# Single-residue edits to a nanobody against a copper(I)-binding protein

The target was a copper(I)-binding protein from Alphaproteobacteria.

Target sequence: MTIAKTIFLGAALALASTAASAHDYKVGSLHIVHPWARATAPSAEVGGAYMTIENKGKTADRLLGGSTPIAEKAEVHTMEMVDGVMKMHEVDGGLEIPAGGEASLAPGGYHVMIVGLKQPLKEGERVPLTLKFEKAGSVDVELAIEAFGAKESGKHDHSSMDKSMEKKN

Starting nanobody sequence, numbered sequentially along the chain: QWQLVESGGGLVQAGGSLRLSCTASGFTLSNFLTGWYRQTAGNEREWVAFIDFGGDTKYADSVKGRFTISRDNAKNTVYLQMNSLKPEDTAVYYCATDYPRGSSDDNYWGQGTPVTVSS

All structures and binding outcomes described here were predicted by computation, and none was measured experimentally.

## CDR1 and the CDR2 face

The first design carried T28→I in the binder's CDR1, and as far as predicted binding went, the edit was neutral. T28 had made no steady contact with the target, and the isoleucine only grazed target S43. The pose shifted and binder D56 gained a salt bridge to target K151, without any net advantage. The starting nanobody therefore remained the baseline, the best design so far, on which each new edit was made and against which it was judged.

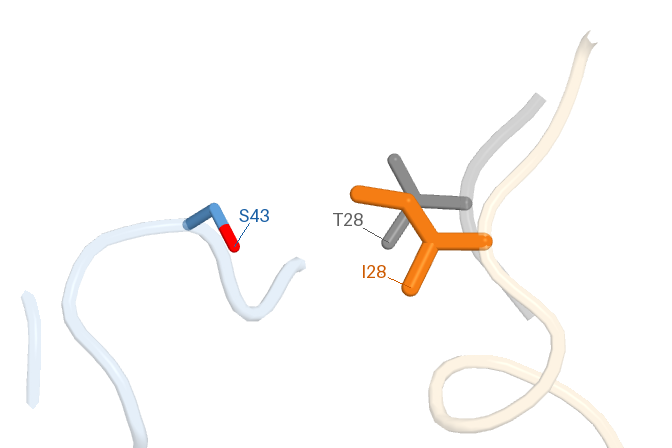
T28→I beside target S43, with the old side chain in gray, the new one in orange and the target in blue. Dashes in these pictures mark polar contacts in a single prediction; the description keeps to bonds found in a majority of the models.

The K58→L variant, edited in CDR2, was predicted to bind about as strongly as the baseline. The lysine had rested against target G108, whereas the leucine only brushed target M79, and binder P100 gained a contact with target V46. A positive charge at position 58 thus seemed dispensable in this setting, but leucine offered no improvement and was not kept.

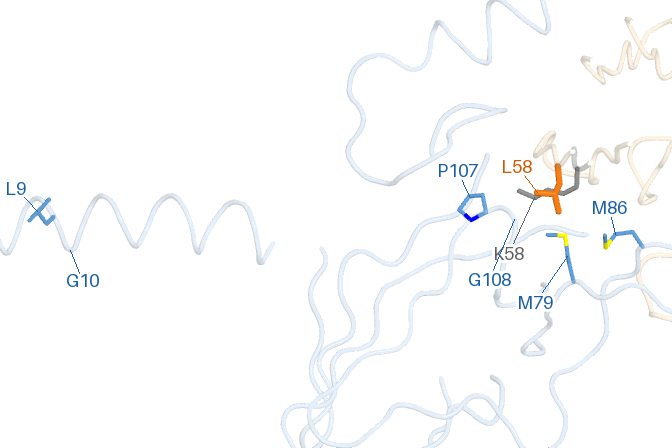
K58→L with nearby target residues, including M79, M86, P107 and G108.

For predicted binding to the target, D52→Q in CDR2 was severely detrimental. D52 had made only glancing contact with target R38 and M88, yet the glutamine variant could not be placed reliably on the target. Such light contacts did not explain so large a loss. The short, negatively charged aspartate may have suited the space near target R38, or helped to hold the CDR2 turn in shape.

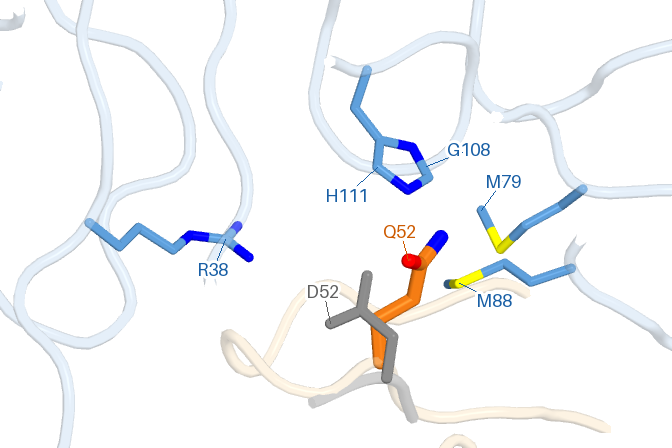
D52→Q, laid onto the earlier design's pose, with target R38, M79, M88, G108 and H111.

Carrying G54→A, the binder was expected to bind like the baseline. This CDR2 residue formed a hydrogen bond to target R38 through its backbone, and alanine preserved that bond. The added methyl group appeared to be tolerated here without contributing anything, and glycine was retained.

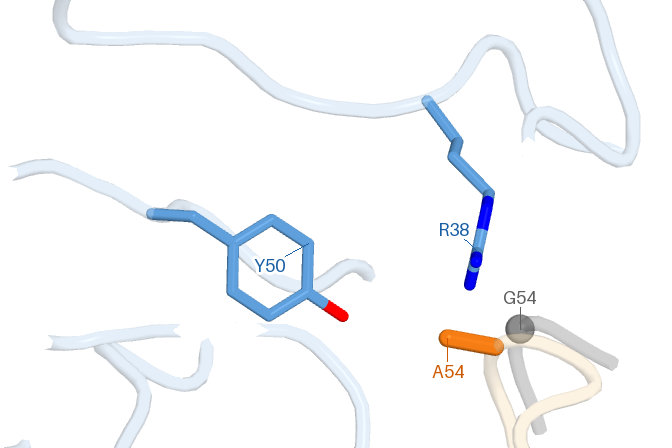
G54→A beside target R38 and Y50.

As far as modelled binding went, F50→K in CDR2 was strongly detrimental. F50 had lain against target M79 and M86, whose side chains form a nonpolar patch on the target's strands, and with lysine no dependable binding arrangement emerged. The likely cause was the cost of removing a charged group from water and placing it among methionines, which offer no countercharge.

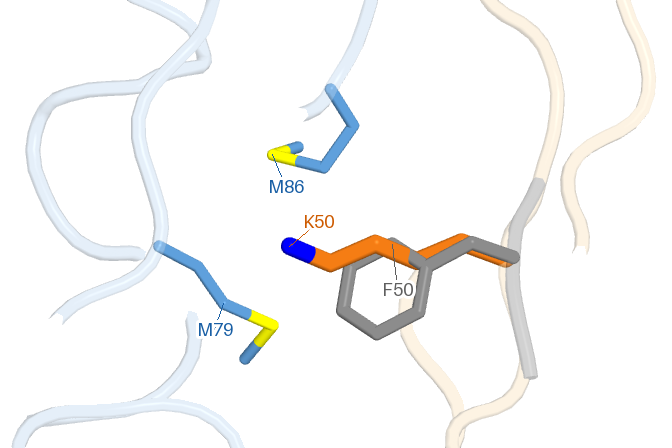
F50→K, laid onto the earlier design's pose, with target M79 and M86.

## CDR3 and the target's E45–V46 segment

The R101→T variant, edited in CDR3, was computed to bind about as strongly as the baseline. The arginine had no stable partner on the target, and threonine merely skimmed target K73, E75 and H77. Neither side chain appeared to contribute much in this pose, and R101 stayed.

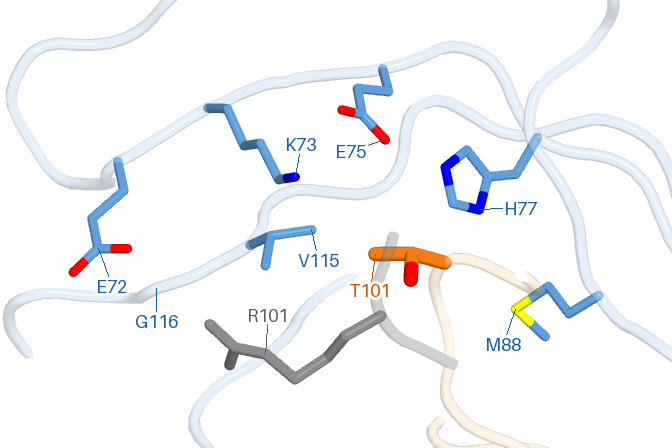
R101→T with surrounding target residues, including K73, E75 and H77.

For predicted binding, Y99→D in CDR3 was beneficial. Neither tyrosine nor aspartate contacted the target steadily, but the pose shifted, bringing binder P100 against target M88 and binder R101 against target V46. The benefit was therefore probably indirect: exchanging a bulky aromatic residue for a small, charged one may have let the loop settle so that its neighbours reached nonpolar surface. This design became the baseline.

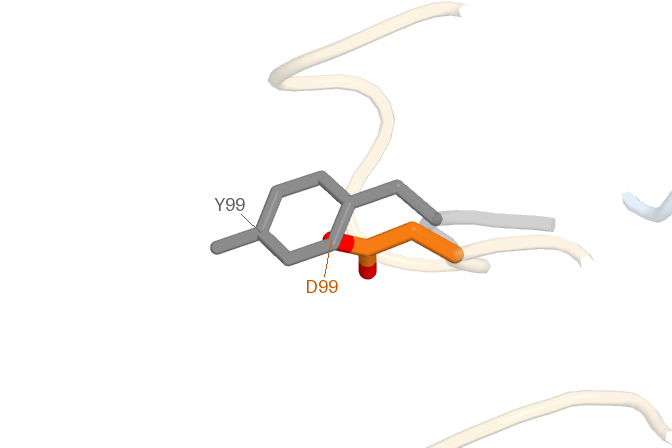
Y99→D, with no target residue close enough to be drawn.

Carrying N31→Y in CDR1, the binder was predicted to bind far worse than the new baseline. N31 had packed against target E45 and formed a hydrogen bond to its backbone, whereas the tyrosine variant yielded no trustworthy pose. A backbone partner fixes where a bonding group must sit, and the long aromatic side chain presumably could not fit where the compact amide had.

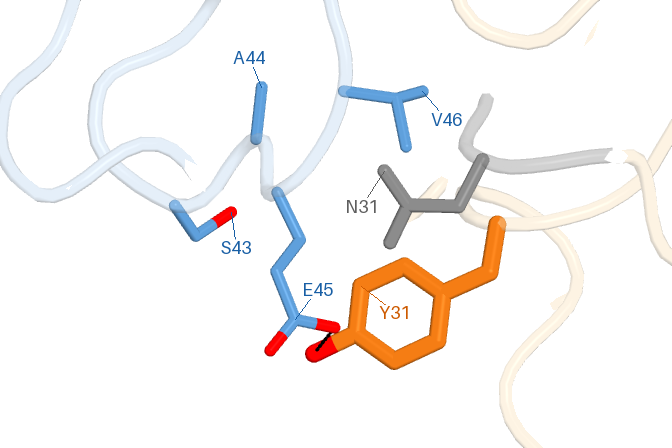
N31→Y beside target S43, A44, E45 and V46.

## The methionine patch and its margins

As far as predicted binding went, F50→V was highly beneficial. Phenylalanine had contacted target M79 and M86, while valine reached only M86. Elsewhere, however, binder L33 gained packing against target M79, and binder F53 against target H111. The smaller side chain plausibly kept the site nonpolar while allowing the surrounding surfaces to fit more closely. The edit was carried forward, giving a baseline with both Y99→D and F50→V.

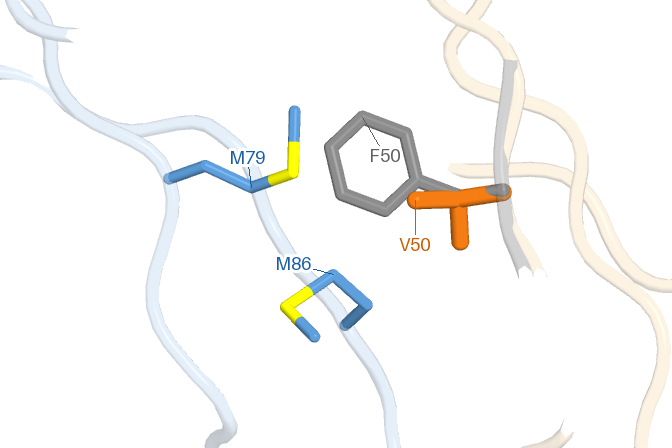
F50→V beside target M79 and M86.

The P100→L variant was expected to bind about as strongly as this baseline. The CDR3 proline had packed against target M88 and M113, and leucine kept those contacts while extending to target V46. At the same time, binder R101 lost its packing against target V46 and V115. The gain and the losses apparently cancelled, and proline was retained.

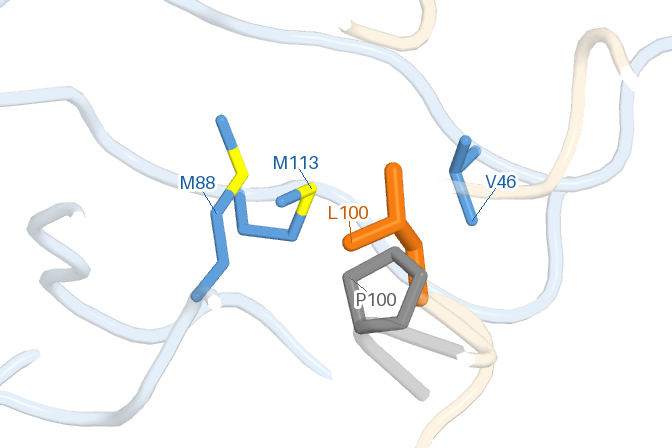
P100→L with target V46, M88 and M113.

For computed binding to the target, N31→I was detrimental. Isoleucine lay against target E45 and V46, but its hydrocarbon side chain could not reproduce the asparagine's hydrogen bond to the E45 backbone. Together with the tyrosine design, this suggested that a well-placed polar group mattered more at binder position 31 than added packing.

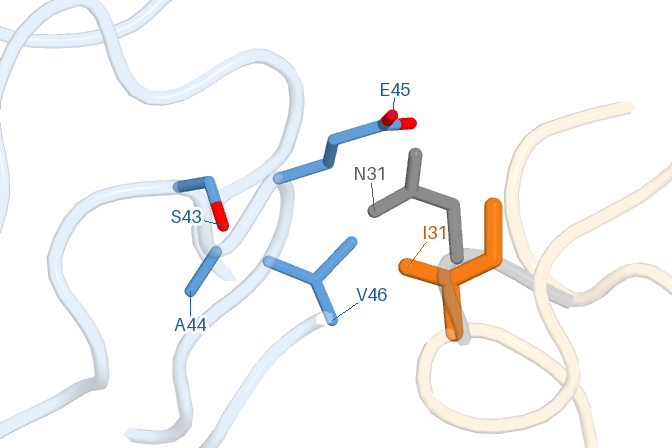
N31→I beside target S43, A44, E45 and V46.

Carrying G55→A in CDR2, the binder was predicted to bind much like the baseline. Glycine had no persistent contact with the target, and alanine only just reached target F148. The position seemed peripheral to the interface, and the edit was not adopted.

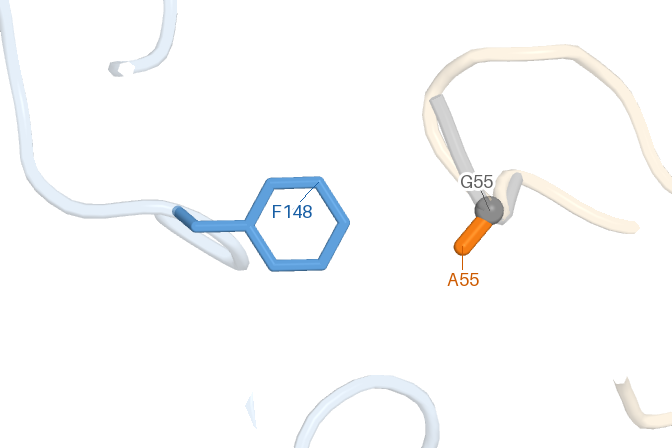
G55→A near target F148, with the old binder laid onto the new pose.

As far as modelled binding went, V50→W was severely detrimental. Valine had touched only target M86, whereas tryptophan also reached target M79 and G108. Binder K58, which in this baseline packed against target G108 and formed a hydrogen bond to its backbone, lost both interactions. The large ring probably crowded its neighbour away. Among the nonpolar residues tried at position 50, predicted binding declined with size, from valine through phenylalanine to tryptophan, even though the larger side chains touched more of the target.

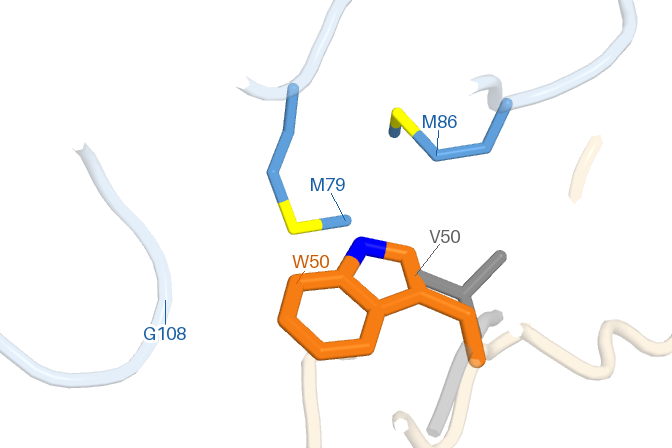
V50→W with target M79, M86 and G108.

## The target's M86–M88 strand and R38

The S104→Q variant, edited in CDR3, was computed to bind about as strongly as the baseline. Serine had lightly touched target K87, and glutamine found no lasting contact. Little appeared to depend on that marginal interaction, and the baseline was unchanged.

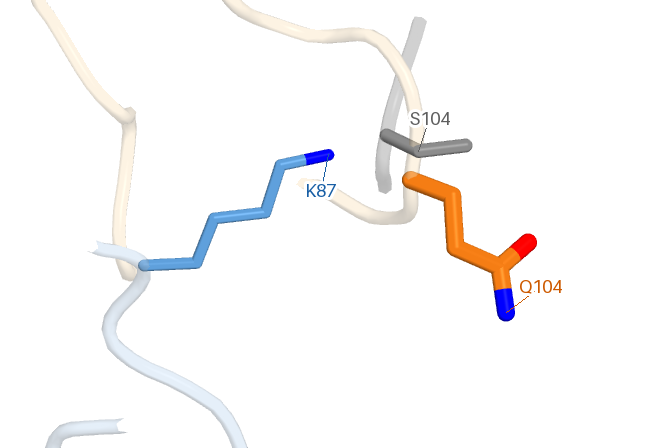
S104→Q near target K87.

For predicted binding, L33→Q in CDR1 was detrimental. Leucine had packed against target M79, M86 and K87. Glutamine kept the M79 contact and formed a hydrogen bond to the M86 backbone, but gave up the remaining packing. Binder K58 also lost its packing against target G108, and binder N107 its hydrogen bond to target K87. The new bond seemingly could not repay these losses in a largely nonpolar site.

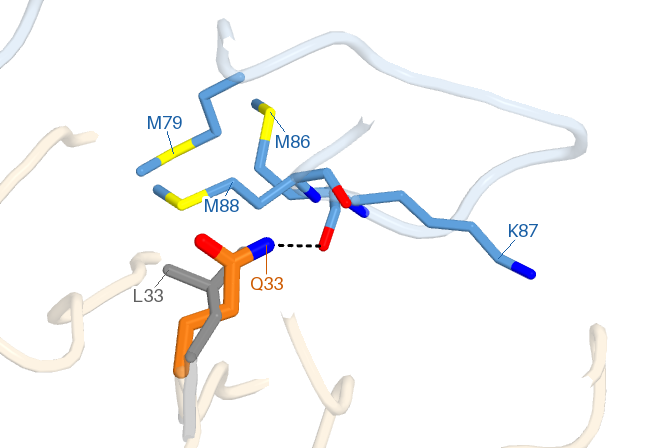
L33→Q with target M79, M86, K87 and M88.

Carrying G54→A, this time alongside Y99→D and F50→V, the binder was expected to bind worse than the baseline. The backbone hydrogen bond to target R38 persisted, and binder N31 even gained a hydrogen bond to target E45, so the contacts did not account for the decline. The same edit had been neutral in the starting nanobody. The adjusted interface may have left less room for a methyl group, or relied more on the flexibility of glycine.

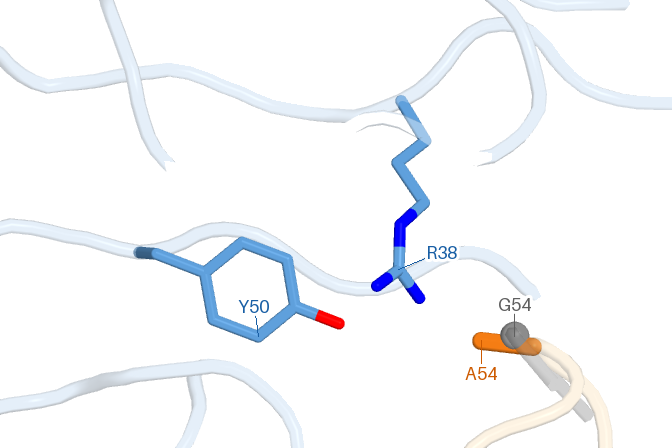
G54→A with target R38 and Y50.

As far as predicted binding went, D98→W in CDR3 was detrimental. Aspartate had rested against target K87 and formed a hydrogen bond to the backbone of target M88. Tryptophan packed against both residues but lost that bond, and it also removed a negative charge from beside the lysine. As at binder position 31, extra bulk appeared to be a poor substitute for a specific bond to the target's backbone.

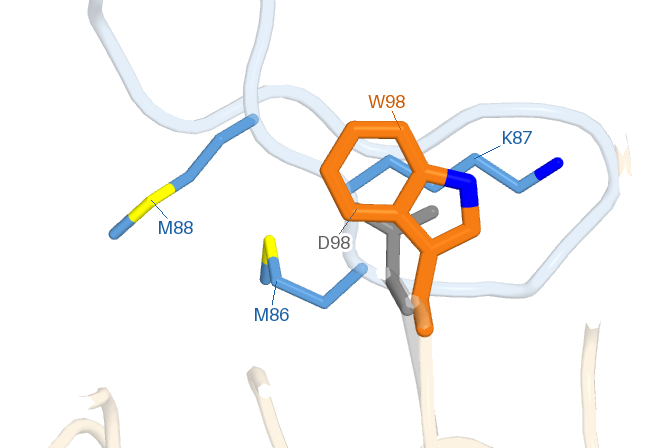
D98→W beside target M86, K87 and M88.

## The interface as a whole

The best design overall carried F50→V and Y99→D. It was predicted to bind far better than the starting nanobody, although confidence in its modelled interface was only moderate.

Final nanobody sequence: QWQLVESGGGLVQAGGSLRLSCTASGFTLSNFLTGWYRQTAGNEREWVAVIDFGGDTKYADSVKGRFTISRDNAKNTVYLQMNSLKPEDTAVYYCATDDPRGSSDDNYWGQGTPVTVSS

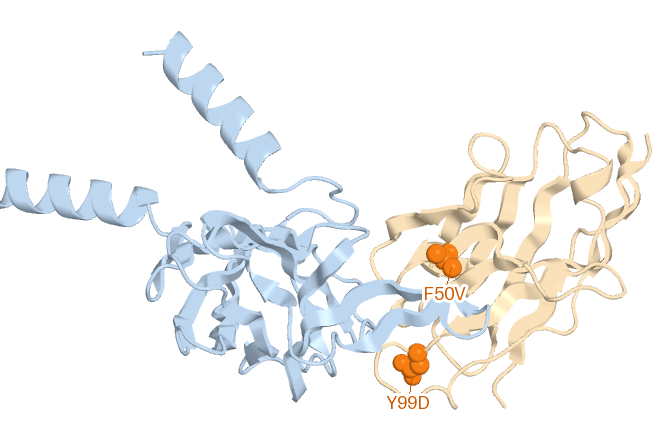
The whole final complex, with the target in pale blue, the binder in pale orange and the side chains changed by F50→V and Y99→D as orange spheres.

The predictions favored a binder that covered the target's methionine-rich strands with closely fitting nonpolar side chains. Binder position 50 did best with a small hydrophobic residue against target M86, and position 33 with leucine across target M79, M86 and K87. Binder F53 spanned target V46 to G48, M88, H111 and M113, while the framework residues Y37, W47 and W109 together engaged target M81, V85 and M86. These aromatic residues were never edited, so their importance was inferred from contacts alone.

Around this core, the predictions favored short polar side chains: binder N31 bonded to the backbone of target E45, binder D98 bonded to that of target M88, and binder D52 lay against M88. Target R38 was held by the backbone of binder G54, best left as glycine, and by a salt bridge from the unedited binder D56. Aspartate was preferred to tyrosine at binder position 99, probably for its effect on the neighbouring P100 and R101, the latter forming a salt bridge with target E45 in the final design. Edits at binder positions 28, 55, 58, 100, 101 and 104 made little difference when they were tried. The changes to avoid, according to the predictions, were a positive charge or a large ring at position 50, glutamine at position 33 or 52, and bulkier side chains at positions 31 and 98 that sacrificed hydrogen bonds to the target's backbone.